Scientist: The target is the bacterial protein-export protein SecB.

Target sequence: MTDNNSNSNSNSPTPDQTNPDNQATGPDTEAARPVFTLQRVYLKDCSLEAPHAPHIFLEKEEPQLEFQLDTAEQELGNNLVEVLIRCTVTCRFGDRIGFLVEANEAAIFEIANVSDEQRTLLKGITCPTIVYPYLRANLSDLIQRSSFPPFHLAEINWEAFYQQKQAKMAESAATRQ

Starting minibinder: GILLKIYEYKLSDNTRIDVSLTQERDEHGEIVYVVQVLNVTKPPGENYVFELVLLSYQFKDLKEAEAKYEEQKREAQNQ

Computed backbone of the complex, before any changes:
Amino acid sequence: MTDNNSNSNSNSPTPDQTNPDNQATGPDTEAARPVFTLQRVYLKDCSLEAPHAPHIFLEKEEPQLEFQLDTAEQELGNNLVEVLIRCTVTCRFGDRIGFLVEANEAAIFEIANVSDEQRTLLKGITCPTIVYPYLRANLSDLIQRSSFPPFHLAEINWEAFYQQKQAKMAESAATRQ
Amino acid sequence: GILLKIYEYKLSDNTRIDVSLTQERDEHGEIVYVVQVLNVTKPPGENYVFELVLLSYQFKDLKEAEAKYEEQKREAQNQ
């Protein structure tokens, strides 16, 4: 009725969410319990290139590493969301590529009976925090399979990363005005 | 992917914002153009660079991508 899913009816996850936080009041019913569960984790896509093998293995210079990380989210319906971390690792010896690895680690989460704000924070912070160790393991394994020494990906402060993304999005939106 | 344009805005001795325009291929093999804003950190004395993608935009039209690149470049300069 008035407090059923009126927020979901008119409050799709669109950019026009307004403040203040108005919670509808309605008949007392048993509150649905919050749900946050990991359903599946998978390596969605990966690649490994060592374009200068075998000669690169004779190099004596120290490796220089470049790590690039990004995240993505895709709502699947039925309270399910896919959260993905994409990582590209480039290793160079001087000016030559030693290896180039890309991995897309994803997971499906069920997130239900939480506020829109909580859902956004879970997707942006908690979900990547859960997925990242799986990505780290898969990247390390791929690198070792090319006969390069294992590299441990840096730890990530996922809350700080999320906040940086939000701040930059806000700057970009304000500039368009 | 192929790097078409890059702009680097230094924030400190070890951190910068990069705005990049690259040519890539989508999941169907078609050419797309990607504009990214990156936080790039190189801790002092370390032999690695760490890049975090803050914004990412994809276009099929190069001119639209170039316009977004210039927009983001100007925004970085105004920090």

All structures and outcomes here are a model's predictions, plausible but untested by experiment.

What does L52F do? The binder's Leu52, on strand 4, rests against the target's Leu69 and Phe161.

Colleague: It ranks better and becomes the working design. Phe52 keeps those partners and also reaches SecB's Ile156, so the ring probably fills this hydrophobic patch more fully. In a nearby binder loop, Pro43 and Tyr48 gain contacts around the target's Leu153 and Ala154, while Asn47 loses its hydrogen bonds to SecB.

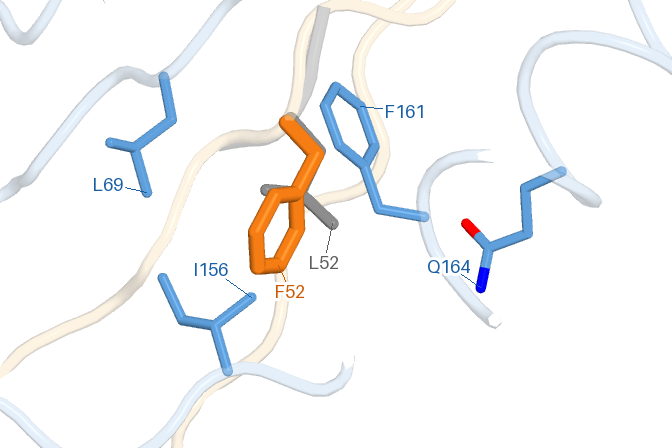
L52F, with the old side chain in gray, the new one in orange, and target residues Leu69, Ile156, Phe161 and Gln164 in blue. These views use one predicted model apiece and draw its polar contacts as dashes; some don't hold up in repeat predictions, and the text doesn't count them.

Scientist: And V53K+E75N? Binder Val53 pairs its backbone with SecB's Leu69 and touches Gln68 and Asp70. Glu75, on the binder's helix, hydrogen-bonds to target Thr175 near the acidic Glu171.

Colleague: By the model, this design is far less likely to bind. Lys53 forms a salt bridge with Asp70, but leaves Gln68 and approaches the target's positive Arg86. Asn75 keeps the Thr175 bond and touches Glu171. Losing a strand-favoring valine may be costly, though the mutations' effects can't be separated.

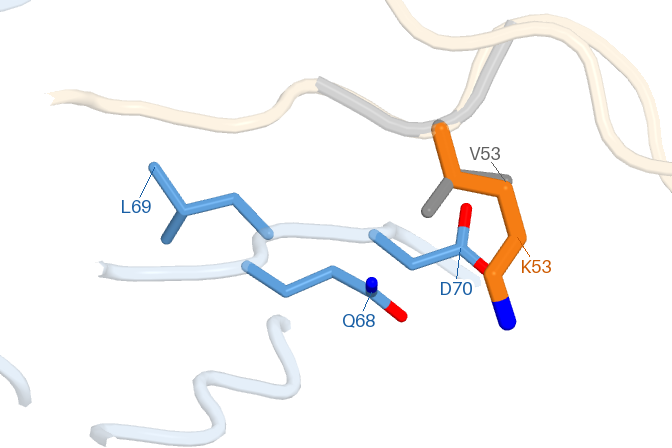
V53K with target residues Gln68, Leu69 and Asp70.

Scientist: What about E75I alone, replacing that glutamate beside SecB's Glu171 and Thr175?

Colleague: It ranks far worse. The model cannot place the binder reliably, so there are no new contacts to explain the drop.

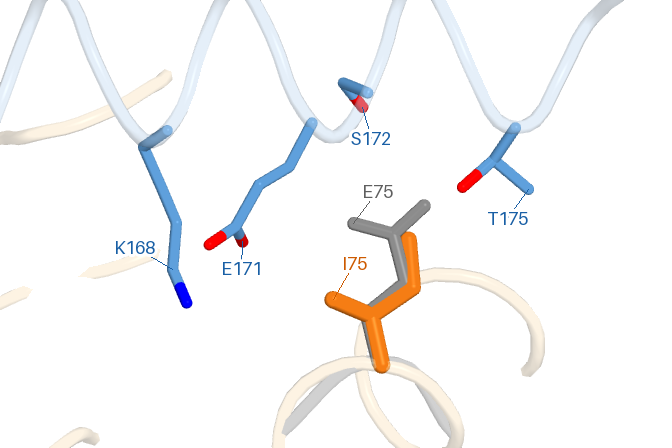
E75I laid onto the earlier design's pose, with target residues Lys168, Glu171, Ser172 and Thr175.

Scientist: F52V replaces the binder ring lying against the target's Leu69, Ile156 and Phe161. How does it fare?

Colleague: Far worse than the working design. Val52 reaches only Phe161, and binder residues Asn39, Pro43 and Tyr48 lose contacts too. Valine suits a strand, but seems too short to span this patch.

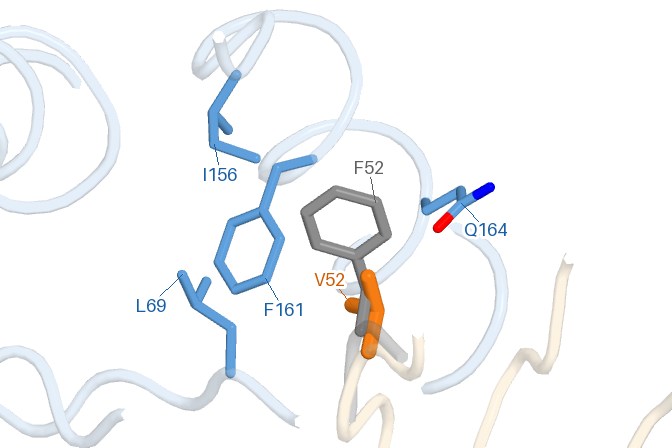
F52V with target residues Leu69, Ile156, Phe161 and Gln164.

Scientist: On the binder's helix, Lys68 sits near SecB's Arg176, another positive charge. What happens with K68R?

Colleague: The ranking hardly moves, and Lys68 stays. Arginine puts the same charge beside Arg176, so any repulsion presumably persists.

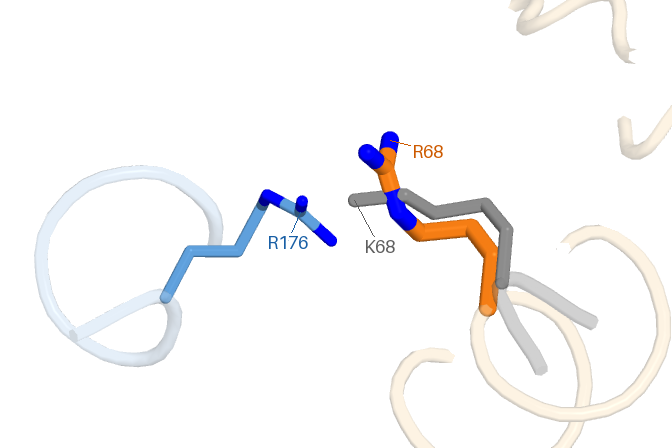
K68R with target residue Arg176.

Scientist: And Q36R? Gln36, on binder strand 3, only grazes the target's Gln68.

Colleague: That ranks better and joins the working design. Arg36 also just brushes Gln68, while the binder's Leu38 now settles against that residue and its Glu51 stops leaning on target Glu66. The benefit may be indirect, since the arginine's own contacts don't explain it.

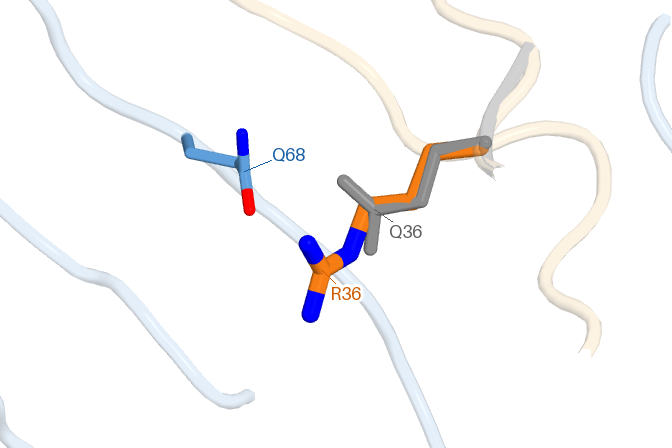
Q36R with target residue Gln68.

Scientist: On the same strand, Asn39 hydrogen-bonds to SecB's Gln164. What does N39F do?

Colleague: It makes binding less likely, by the model. Phe39 lies against the target's Ala160, Phe161 and Gln164, but its ring cannot supply that hydrogen bond. Binder Val49 loses its hold on target Leu65 and Glu66, and binder Gln72 its bond to target Ser172. The added bulk may nudge the rest of the interface out of place.

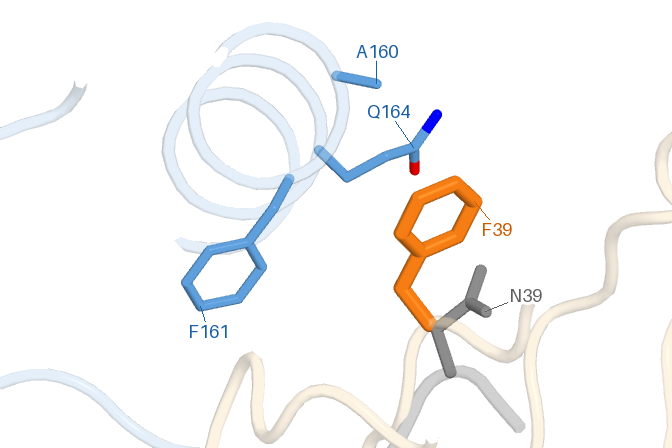
N39F with target residues Ala160, Phe161 and Gln164.

Scientist: How about V53A? In the working design, Val53 touches SecB's Gln68, Leu69 and Asp70, and pairs with the Leu69 backbone.

Colleague: It ranks far worse, and the model finds no convincing arrangement for the complex. Alanine offers less surface and favors strands less than valine, so it may weaken both the packing and the strand pairing.

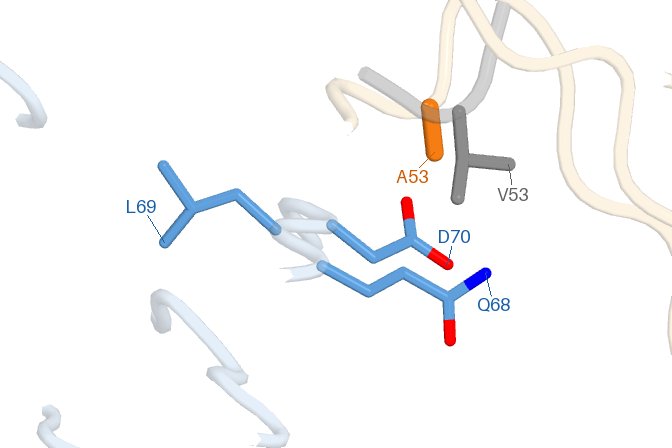
V53A with target residues Gln68, Leu69 and Asp70.

Scientist: Take Y57Q+E71A. Tyr57, on binder strand 4, hydrogen-bonds to target Ser172, and Glu71, on the binder's helix, forms a salt bridge with target Arg176.

Colleague: The design ranks about level and isn't carried forward. Gln57 only skims Ser172, and Ala71 has no lasting partner. The binder's Leu38 and Leu55 lose some packing, but its Lys68 and Gln72 gain hydrogen bonds to SecB's Ser172 and Lys168, respectively. These polar contacts may be able to stand in for one another.

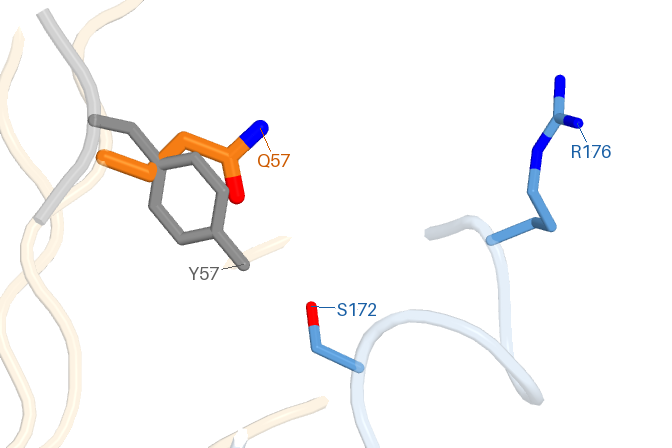
Y57Q with target residues Ser172 and Arg176.

Scientist: What of N39S+K68A? Binder Asn39 bonds to target Gln164, and binder Lys68 lies near target Arg176.

Colleague: The pair ranks worse. Ser39 keeps the Gln164 bond, Ala68 removes the like-charge pairing, and binder Glu75 gains polar contacts with SecB's Lys168 and Ser172. However, the binder's Pro43 and Tyr48 let go of the target loop at Leu153 and Ala154. That loss may outweigh the gains, though neither mutation can be singled out.

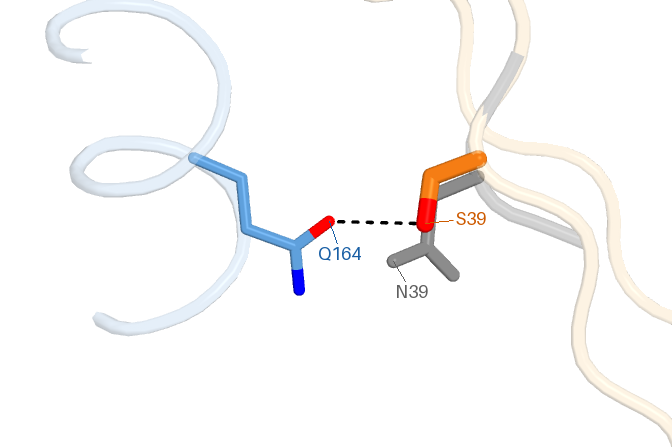
N39S with target residue Gln164.

Scientist: And E51N? Glu51, on binder strand 4, pairs its backbone with SecB's Phe67 and Leu69, hydrogen-bonds to Gln68, and sits near the negative Glu66.

Colleague: The model rates it less likely to bind. Asn51 keeps the pairing and bonds to Glu66 and the Phe67 backbone instead of Gln68. Meanwhile, the binder's Pro43, Tyr48 and Val49 lose packing. The new hydrogen bonds may pull the strand into a position that suits its neighbors less.

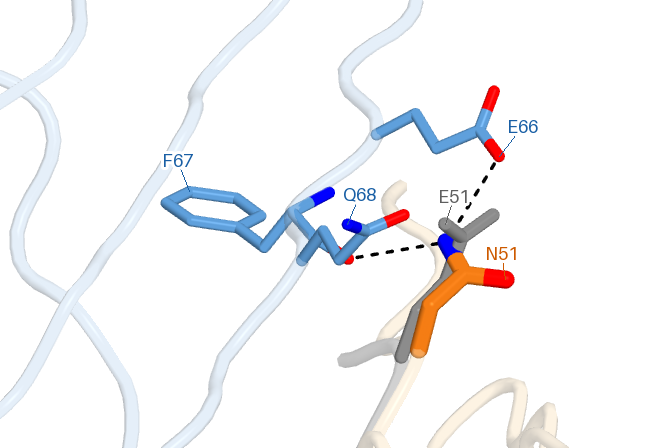
E51N with target residues Glu66, Phe67 and Gln68.

Scientist: L38V shortens the leucine on binder strand 3 that leans on the target's Gln68. Does it matter?

Colleague: Yes, the design ranks far worse. Val38 no longer holds any contact with SecB, and binder Tyr57 loses its bond to target Ser172. Leucine's length is probably needed to reach Gln68 from this strand.

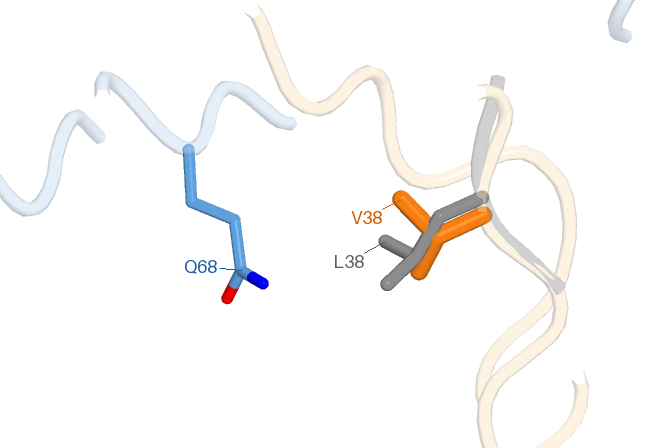
L38V with target residue Gln68.

Scientist: What about E71D, at the binder glutamate that forms a salt bridge with SecB's Arg176?

Colleague: It ranks much the same, so the working design keeps Glu71. The shorter aspartate loses the bridge, which suggests that this interaction contributes little.

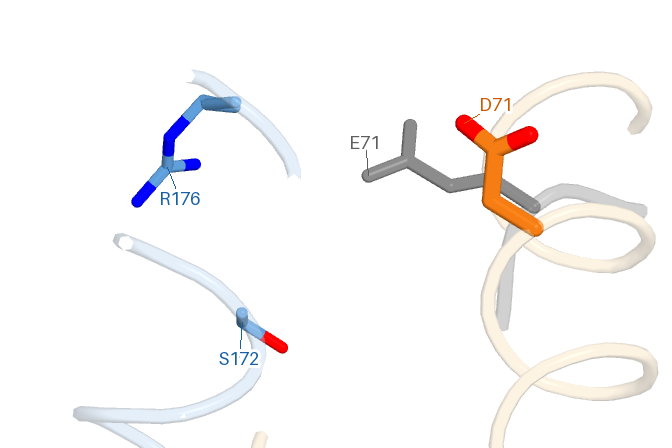
E71D with target residues Ser172 and Arg176.

Scientist: And F52D, where the binder's ring meets the target's Leu69, Ile156 and Phe161?

Colleague: Binding becomes far less likely, by the model. Asp52 leaves that patch and merely brushes target Lys168, while the binder's Asn39, Pro43 and Tyr48 lose contacts, as they do with F52V. Aspartate is probably too small, and burying its charge among hydrophobic side chains would be costly.

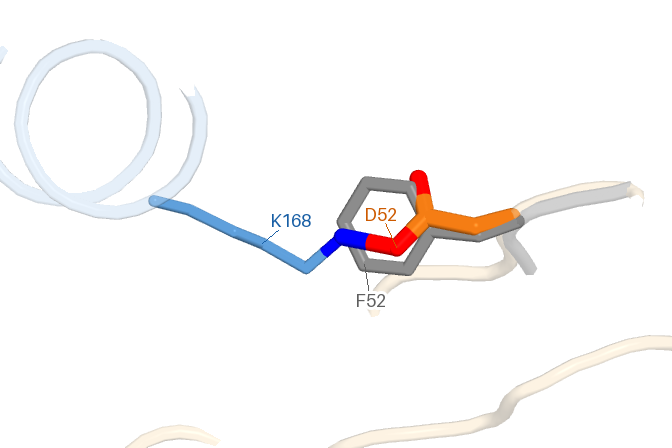
F52D, with the old binder laid onto the new pose, beside target residue Lys168.

Scientist: How does E51A do? Binder Glu51 still bonds to SecB's Gln68 and sits close to Glu66.

Colleague: It ranks better and is carried forward. Ala51 nestles against Glu66 and Gln68 and keeps the backbone pairing with target Phe67 and Leu69. Relief of charge repulsion may help, but E51N removes the charge too and ranks worse. The likely difference is that alanine leaves the surrounding contacts intact.

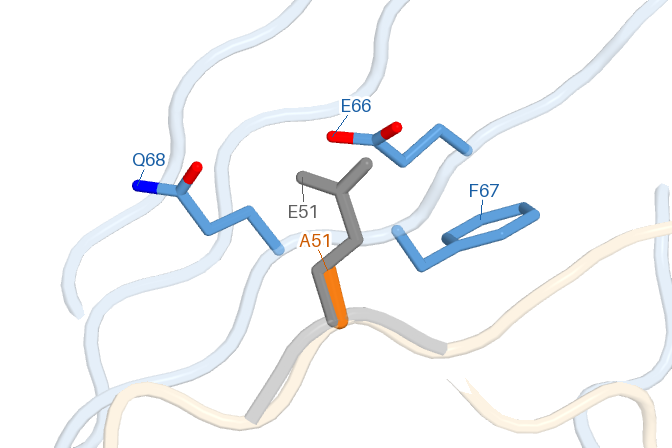
E51A with target residues Glu66, Phe67 and Gln68.

Scientist: What about S20R+E75I? Ser20, on binder strand 2, has no regular partner on SecB, and binder Glu75 now just sits near the target's Glu171.

Colleague: Together they rank better, and both enter the working design. Arg20 forms a salt bridge with target Glu66, while Ile75 lies against SecB's Glu171, Ser172 and Thr175 with no like charge. Both look helpful, yet E75I alone ranks far worse in an earlier design. Its effect may depend on Arg20, Arg36 or Ala51, and neither mutation can take the credit alone.

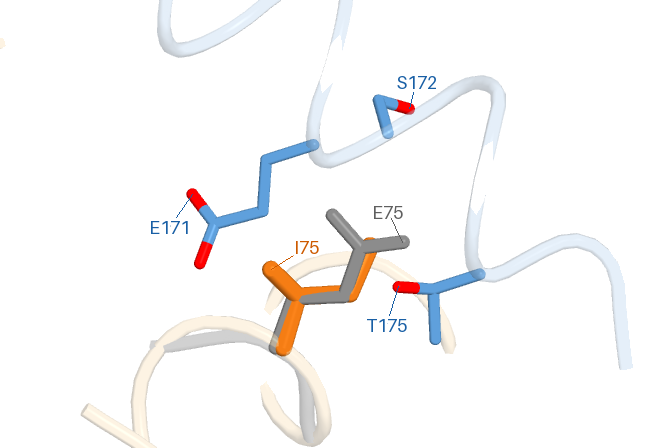
E75I with target residues Glu171, Ser172 and Thr175.

Scientist: Which design is best overall?

Colleague: The one carrying S20R+Q36R+E51A+L52F+E75I. It ranks far better than the start, and the model is confident in its interface.

Final sequence: GILLKIYEYKLSDNTRIDVRLTQERDEHGEIVYVVRVLNVTKPPGENYVFAFVLLSYQFKDLKEAEAKYEEQKRIAQNQ

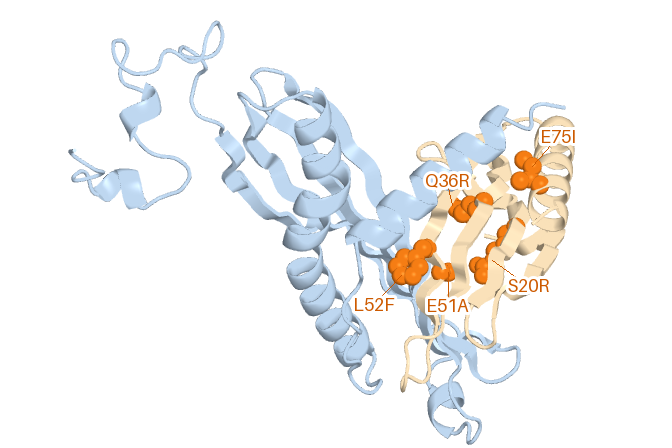
The whole final complex, with SecB in pale blue, the binder in pale orange, and side chains that differ from the start as orange spheres.

Scientist: So what does SecB want from a binder?

Colleague: The predictions favor a binder strand, residues 49 to 53, that pairs its backbone with the target's Leu65, Phe67 and Leu69. Along it, they prefer a small alanine at 51, a large hydrophobic ring at 52 against the target's Leu69, Ile156 and Phe161, and a branched valine at 53. Nearby, they favor a leucine at binder position 38 to reach SecB's Gln68 and an asparagine at 39 to bond with its Gln164. Arginine at 36 is also preferred, for unclear reasons.

The binder's Pro43 and Tyr48 seem worth keeping against the target's Leu153 and Ala154, since several lower-ranked designs lose those contacts. Binder Phe50, Leu54 and Leu55 supply further packing, though no mutation tests them. Arginine at 20 and isoleucine at 75 are favored as a pair, while the salt bridge from 71 appears dispensable.

On the binder, the predictions argue against a small or charged residue at 52, alanine at 53, a shorter side chain at 38, a bulky ring at 39 and asparagine at 51. More generally, they tend to disfavor new contacts that come at the expense of the packing around the paired strand.